Shaping a minibinder for a Fusobacterium DUF1934 protein

A phenylalanine on a beta strand, with isoleucines nearby and several lysines around them, marks this site on the DUF1934 domain-containing protein from Fusobacterium. The structures and outcomes described here are computed predictions that no measurement has verified.

The target sequence, possibly one domain of the protein: MKKFIIKSTDNYGEKNFEIVSGELQDQNDQLIYKYTSKLGKCKLIFSKRKVSILRQGEVFTKIDIDLDKKTEFCYVTKEIKKYFEVVGEEISIDREKKISKVSYKIYEGIEELNKITVAIRSY

The starting 72-residue minibinder: MTKKEIAYKLLKKLVKNGIITIEEVGDNLKAYIVDPKYEDFAEEILVDILESISNEDFDEVMAEIAKELEKQ

Predicted complex (target, then binder):
């Protein structure tokens, strides 16, 4: 069991900082972080050019971030279903400092809704 | 004073002053910074503690603080 510091920021000044316990797997050119947050079970899969963010709370969400192409995710609740496009901006993996970082933008049509940076450090 | 005892005192002060919270989620205790005014300060302290003591000692310190807060 490892400790993770998880930091996130967005374009609206929202910041989150949490220290959680979780599992880290380093295999097949991927770093896989598994932990539980207040919003549910989380899995971050980092590779050189792609990141997947999975969250299993009341609803399952999966955001695929790809530096080489736009991706799409669907946000579904009982009342609404919306599609968003995702554009990856940066992915970095520093195995010596044990820090992984991803930055991405979320769009609805041509409208940029947010820019999000997530950094995770293991101990 | 040991580094574990220093960590205990620092974490307890952060909790008592409402700067961080310690919460049980699933089977684990988790720490959150909840006062944005002190976010950079609290982060610096939390990182230093995680670099200075073992994960097991960190968990023990958090558990002791959580137990003390339940009695109050």
């Amino acid at each position: 069991m490892k400790k993770f510091i998880i930091k996130s920021t967005d374009n609206y000044g929202e910041k989150n900082f949490e220290i959680v316990s979780g599992e880290l797997q380093d295999q097949n050119d991927q770093l896989i972080y598994k932990y539980t947050s207040k919003l549910g079970k989380c899995k971050l899969i980092f590779s050189k050019r792609k990141v997947s963010i999975l969250r299993q709370g009341e609803v399952f969400t999966k955001i695929d971030i790809d530096l080489d192409k736009k991706t799409e995710f669907c946000y579904v609740t009982k009342e609404i279903k919306k599609y968003f496009e995702v554009v990856g901006e940066e992915i970095s993996i520093d195995r010596e400092k044990k820090i992984s970082k991803v930055s991405y933008k979320i769009y609805e049509g041509i409208e940029e809704l947010n820019k999000i940076t997530v950094a995770i450090r293991s101990y | 004073m040991t580094k574990k005892e220093i960590a205990y005192k620092l974490l307890k002060k952060l909790v008592k002053n409402g700067i961080i919270t310690i919460e049980e989620v699933g089977d684990n205790l988790k720490a959150y910074i909840v006062d944005p005014k002190y976010e950079d300060f609290a982060e610096e302290i939390l990182v230093d503690i995680l670099e200075s003591i073992s994960n097991e000692d960190f968990d023990e310190v958090m558990a002791e603080i959580a137990k003390e807060l339940e009695k109050q």

The binder's second strand lies beside the target strand carrying Phe17 and Ile19, and its second helix rests against those same side chains. Its first strand meets the target's Thr36 and Lys38, while its third helix reaches the target's Lys3 and Tyr123. Each candidate is made from the baseline, the best design so far, and compared with it.

Q: Where does E51Y stand relative to the baseline in binding the target?

A: Behind it, by prediction. Glu51, in the binder's second helix, forms a salt bridge with the target's Arg121 and leans against its Tyr123. With tyrosine, the binder cannot be placed reliably, so the new contacts are unknown. Losing the negative charge opposite the arginine is a plausible cause, and Glu51 stays.

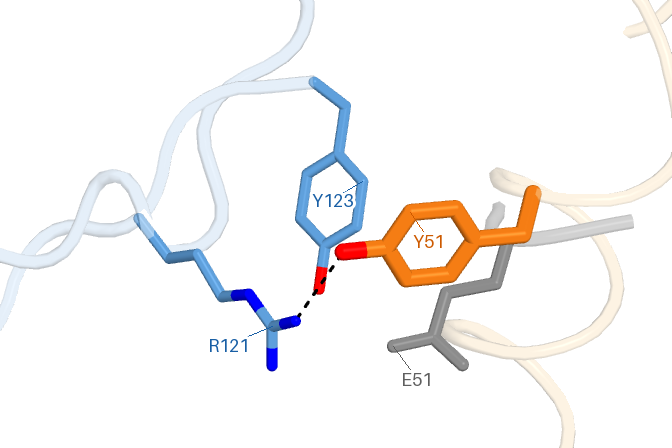
E51Y near the target's Arg121 and Tyr123, with the old side chain gray, the new one orange and the target's residues blue. The close-ups each come from a single predicted structure, whose polar contacts are dashed; the text follows the consensus of the predictions, so the two can differ.

Q: How would L46Q change the interaction with the target?

A: It is predicted to weaken it greatly. Leu46, also in the binder's second helix, sits against the target's Phe17 and Ile19. The glutamine candidate has no dependable bound arrangement, probably because a polar amide finds few hydrogen-bond partners on such an oily surface. The mutation is dropped.

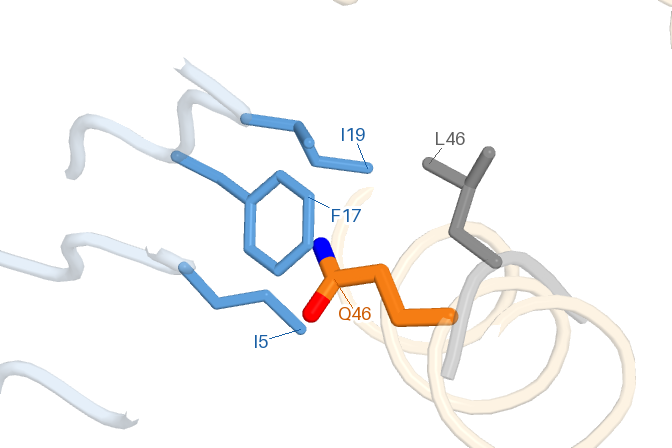
L46Q, laid onto the earlier design's pose, with the target's Ile5, Phe17 and Ile19.

Q: Would the A31I candidate outcompete the baseline for the target?

A: Yes, it is predicted to. In the binder's second strand, both alanine and isoleucine touch the target's Ile19 and share a backbone hydrogen bond with it. The larger side chain probably fills the space there more fully, although the binder's Phe58 loses its own contact with that residue. A31I joins the baseline.

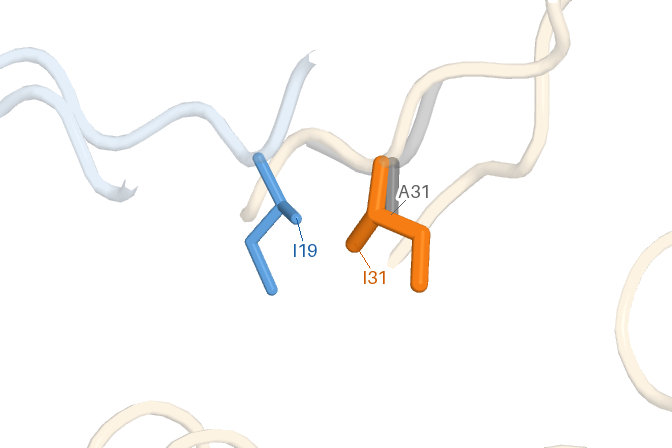
A31I beside the target's Ile19.

Q: Plainly, does K71E help or harm binding?

A: Neither, really, as modelled. Position 71 lies in the binder's third helix, and neither lysine nor glutamate keeps in contact with the target, which may be why reversing the charge matters little. Elsewhere, the binder's Lys30 loses a contact with the target's Thr36. Lys71 stays.

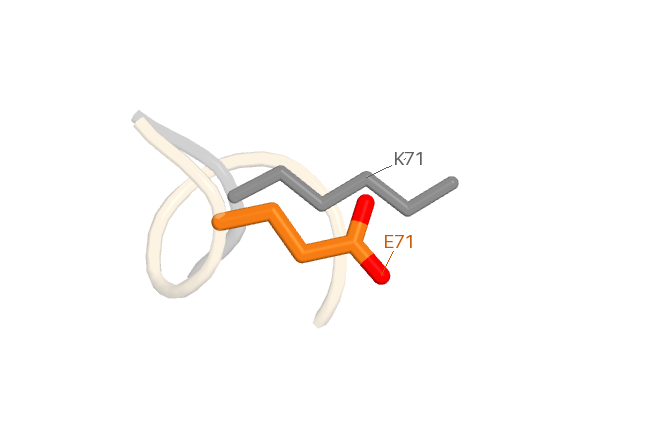
K71E, with no target residue close enough to be drawn.

Q: Is L50Q better, worse or a tie?

A: Worse, in the prediction. From the binder's second helix, Leu50 touches the target's Lys3, Ile5, Ile19 and Tyr123. Glutamine loses Ile19 while keeping the rest. Its amide is probably a poorer match than leucine for this largely nonpolar patch, so staying in contact need not mean fitting well. Leu50 is retained.

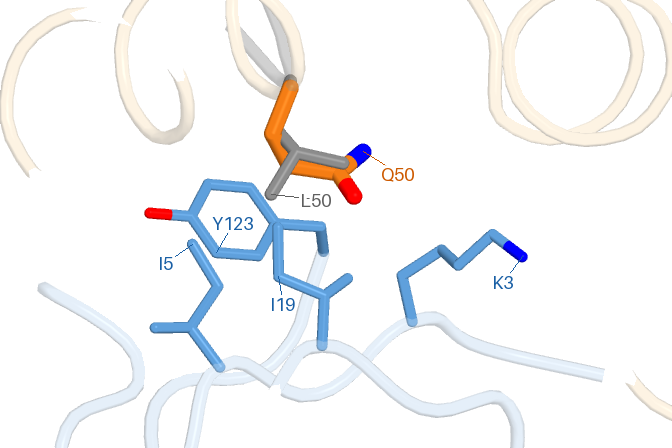
L50Q among the target's Lys3, Ile5, Ile19 and Tyr123.

Q: Should I expect I33L to boost binding?

A: Yes, a boost is predicted. Ile33, in the binder's second strand, lies against the target's Phe17. Leucine keeps that contact and adds a hydrogen bond between the two backbones. The binder's Glu39 also reaches Phe17, while its Leu50 loses touch with the target's Ile19. Moving the side chain's branch away from the backbone may let the strands pair more closely. I33L is carried forward.

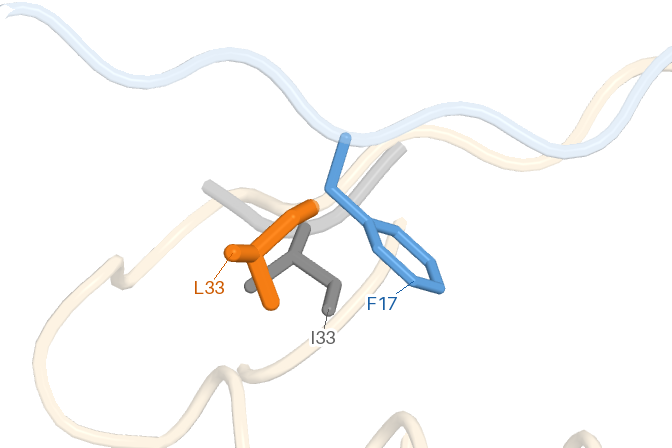
I33L beside the target's Phe17.

Q: Where does L46Y stand against the baseline?

A: Far behind in predicted binding. The binder's Leu46 fits against the target's Phe17 and Ile19, whereas tyrosine leaves the binder's placement uncertain. A rigid ring tipped with a hydroxyl may be too bulky, and too polar, for the space between helix and sheet. The baseline is unchanged.

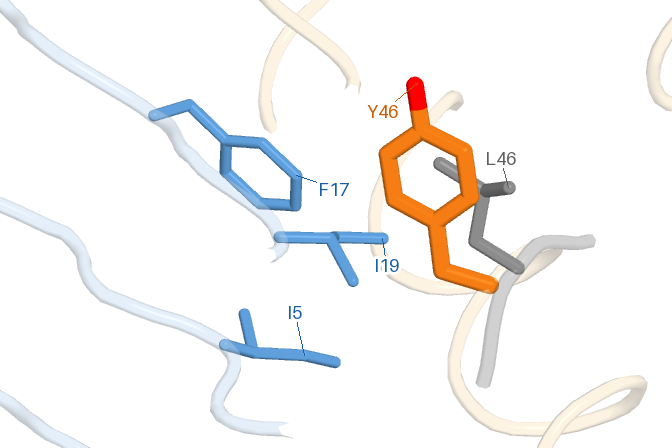
L46Y with the target's Ile5, Phe17 and Ile19.

Q: What would L46K do to the interaction?

A: It is expected to weaken it severely. The binder's leucine contacts with the target's Phe17 and Ile19 give way to a complex too uncertain to interpret. Lysine would bring a charge onto a hydrophobic patch. Together with glutamine and tyrosine, this suggests that the position needs a nonpolar side chain of moderate size. Leu46 remains.

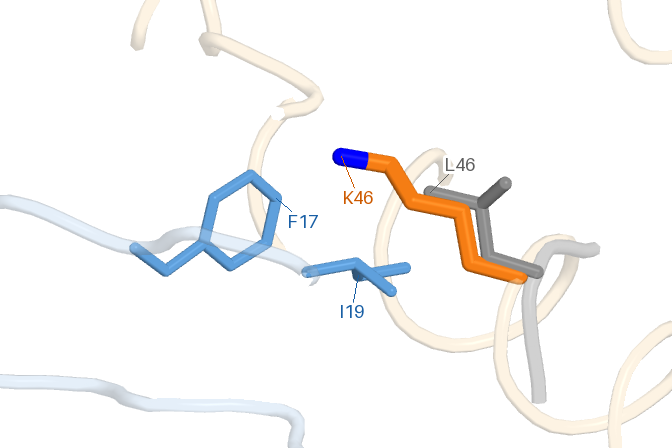
L46K with the target's Phe17 and Ile19.

Q: Would K30N beat the baseline in a contest for the target?

A: Yes, by a wide predicted margin. Lys30, in the binder's second strand, touches the target's Val20. Asparagine does too, and adds a hydrogen bond to the backbone of the target's Thr36. Hydrogen bonds also appear from the binder's Tyr32 to the target's Glu18, and from the binder's Asn55 to the backbone of the target's Met1. The short amide may anchor the strand and help the wider interface settle. K30N enters the baseline.

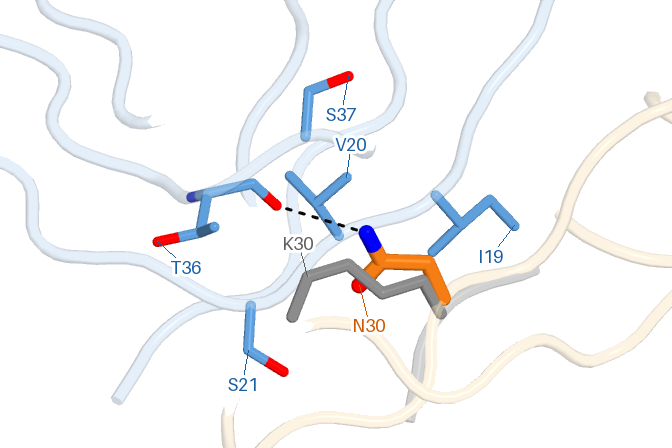
K30N with the target's Ile19, Val20, Ser21, Thr36 and Ser37.

Q: Does Y32F help binding or harm it?

A: Neither, by prediction. Tyr32, in the binder's second strand, lies against the target's Glu18 and Lys38, hydrogen bonding to the former and to the backbone of the latter. Phenylalanine keeps the packing without those bonds, while the binder's Asn30 gains a hydrogen bond to Glu18. The ring may matter more than the hydroxyl, or the new bond may compensate. Tyr32 stays.

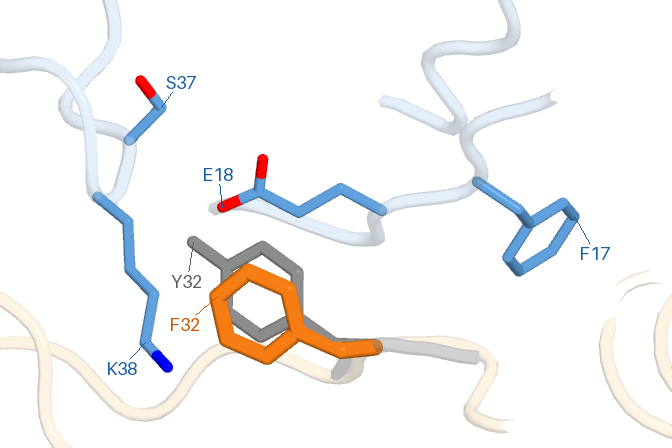
Y32F with the target's Phe17, Glu18, Ser37 and Lys38.

Q: Which tag fits V25S: better, worse or tie?

A: A computed tie. Val25, in the binder's first strand, meets the target's Thr36, Ser37 and Lys38. Serine no longer reaches Lys38, and the binder's Tyr32 loses its hydrogen bond to the target's Glu18. This polar stretch of the target seems to accept either small side chain. The baseline keeps valine.

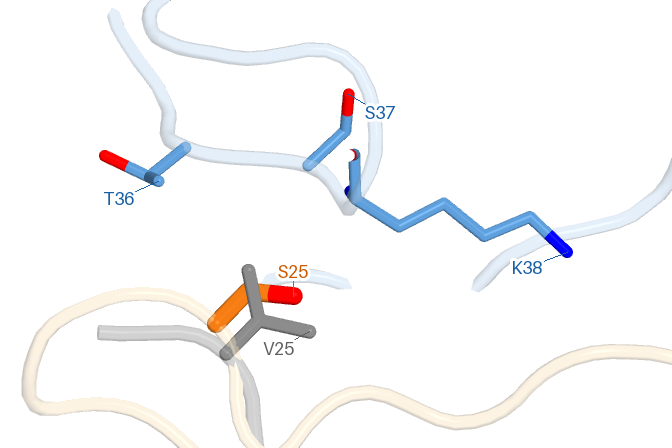
V25S beside the target's Thr36, Ser37 and Lys38.

Q: Is E43F likely to boost binding?

A: No, expect about the same. Glu43, in the binder's second helix, touches the target's Lys7 and Phe17 and forms a salt bridge with that lysine. Phenylalanine gives up the bridge but also reaches the target's Ile5 and Arg121. The binder's Asp40 gains salt bridges with the target's Lys7 and Lys15, and its Glu39 meets Lys15.

On the other hand, the binder loses hydrogen bonds from Leu33 to the target's Phe17 and from Tyr32 to the target's Glu18, and its Val25 parts from the target's Ser37. The gains and losses may cancel. Glu43 is retained.

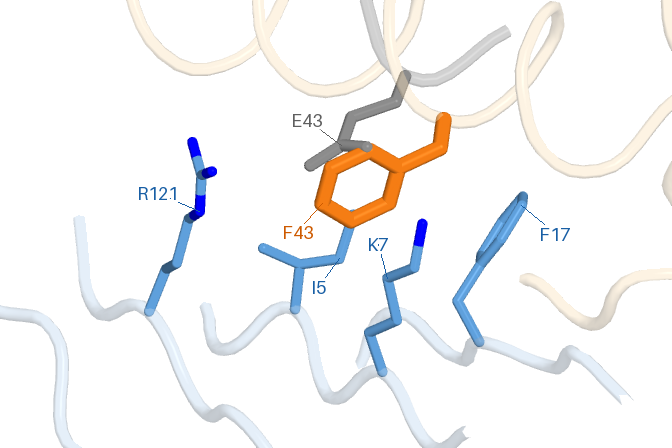
E43F among the target's Ile5, Lys7, Phe17 and Arg121.

Q: How does I31L compare with the baseline?

A: It is level in predicted binding. Like isoleucine, leucine in the binder's second strand touches the target's Ile19 and keeps the backbone hydrogen bond. The binder's Phe58 regains contact with Ile19, while its Tyr32 loses the hydrogen bond to the target's Glu18. These equally sized aliphatic side chains appear to fill the space similarly, and Ile31 stays.

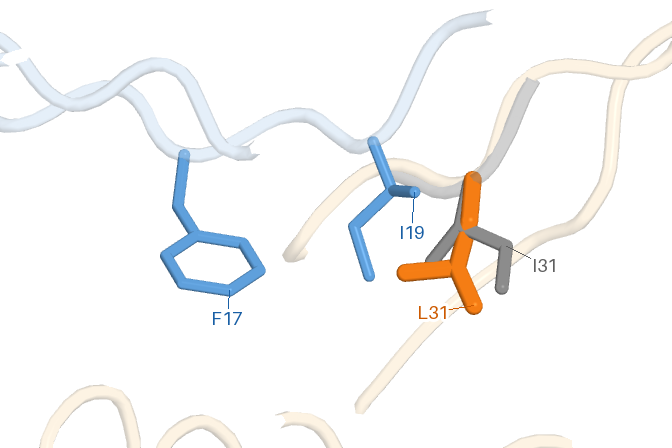
I31L with the target's Phe17 and Ile19.

Q: How would N28D alter the interaction?

A: It likely wouldn't, according to the prediction. Asn28, in the binder's second strand, rests against the target's Ser21, which aspartate only grazes. Adding a negative charge and loosening this contact have little apparent cost, suggesting that the contact contributes little. The mutation is not kept.

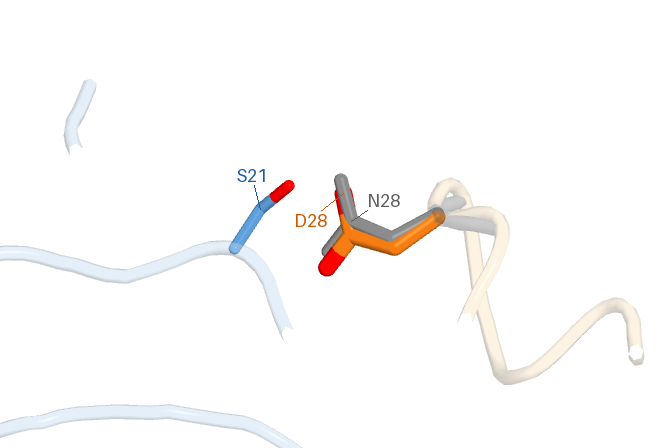
N28D near the target's Ser21.

Q: Would the N28L candidate outcompete the baseline?

A: Plausibly not; they are modelled as evenly matched. Leucine keeps the contact that the binder's Asn28 makes with the target's Ser21 and also reaches its Met1, while the binder's Val25 loses touch with the target's Ser37. Extra hydrophobic surface here seems to bring no net benefit, so Asn28 remains.

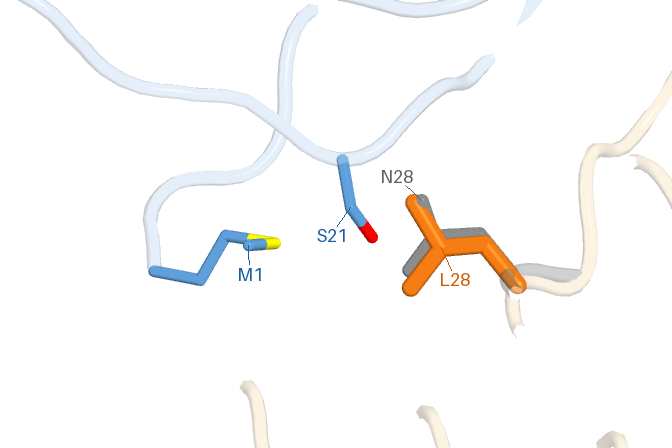
N28L with the target's Met1 and Ser21.

Q: Put plainly, does I31F help or harm?

A: It harms predicted binding greatly. Phenylalanine preserves the contact and backbone hydrogen bond that the binder's Ile31 makes with the target's Ile19. The binder's Phe58 regains Ile19, and its Tyr32 loses the hydrogen bond to the target's Glu18. Leucine brings the same changes without a penalty, so the contacts do not explain this result. The ring may simply be too large or rigid for the space. Ile31 is kept.

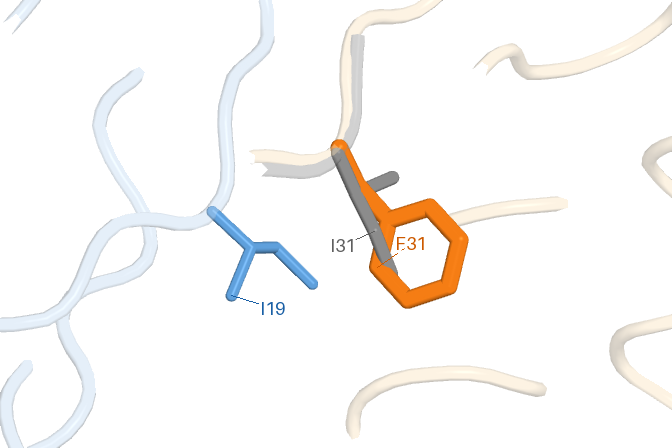
I31F beside the target's Ile19.

The best design overall is A31I/K30N/I33L. It is predicted to bind far better than the starting design, and its interface is modelled with confidence.

Its sequence: MTKKEIAYKLLKKLVKNGIITIEEVGDNLNIYLVDPKYEDFAEEILVDILESISNEDFDEVMAEIAKELEKQ

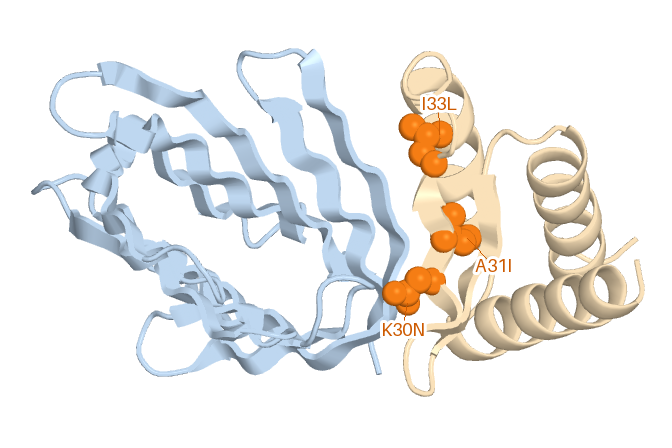
The whole final complex, with the target pale blue, the binder pale orange and the side chains changed by A31I/K30N/I33L as orange spheres.

The predictions favor a binder that pairs a strand with the backbone of the target's Phe17 and Ile19 and covers their side chains with medium-sized aliphatic residues. On that binder strand, they prefer isoleucine or leucine at 31, leucine at 33, and asparagine at 30, which can hydrogen bond to the backbone of the target's Thr36. On the binder's second helix, they favor Leu46 and Leu50 against the hydrophobic patch, and Glu51 opposite the target's Arg121. The binder's Asn55 and Asp59 also make polar contacts, though no candidate tests them.

Binder positions 25, 28, 32, 43 and 71 tolerate the mutations tried, without predicted gain. The changes that the predictions disfavor are polar, charged or bulky side chains at 46, glutamine at 50, tyrosine in place of the acid at 51, and phenylalanine at 31.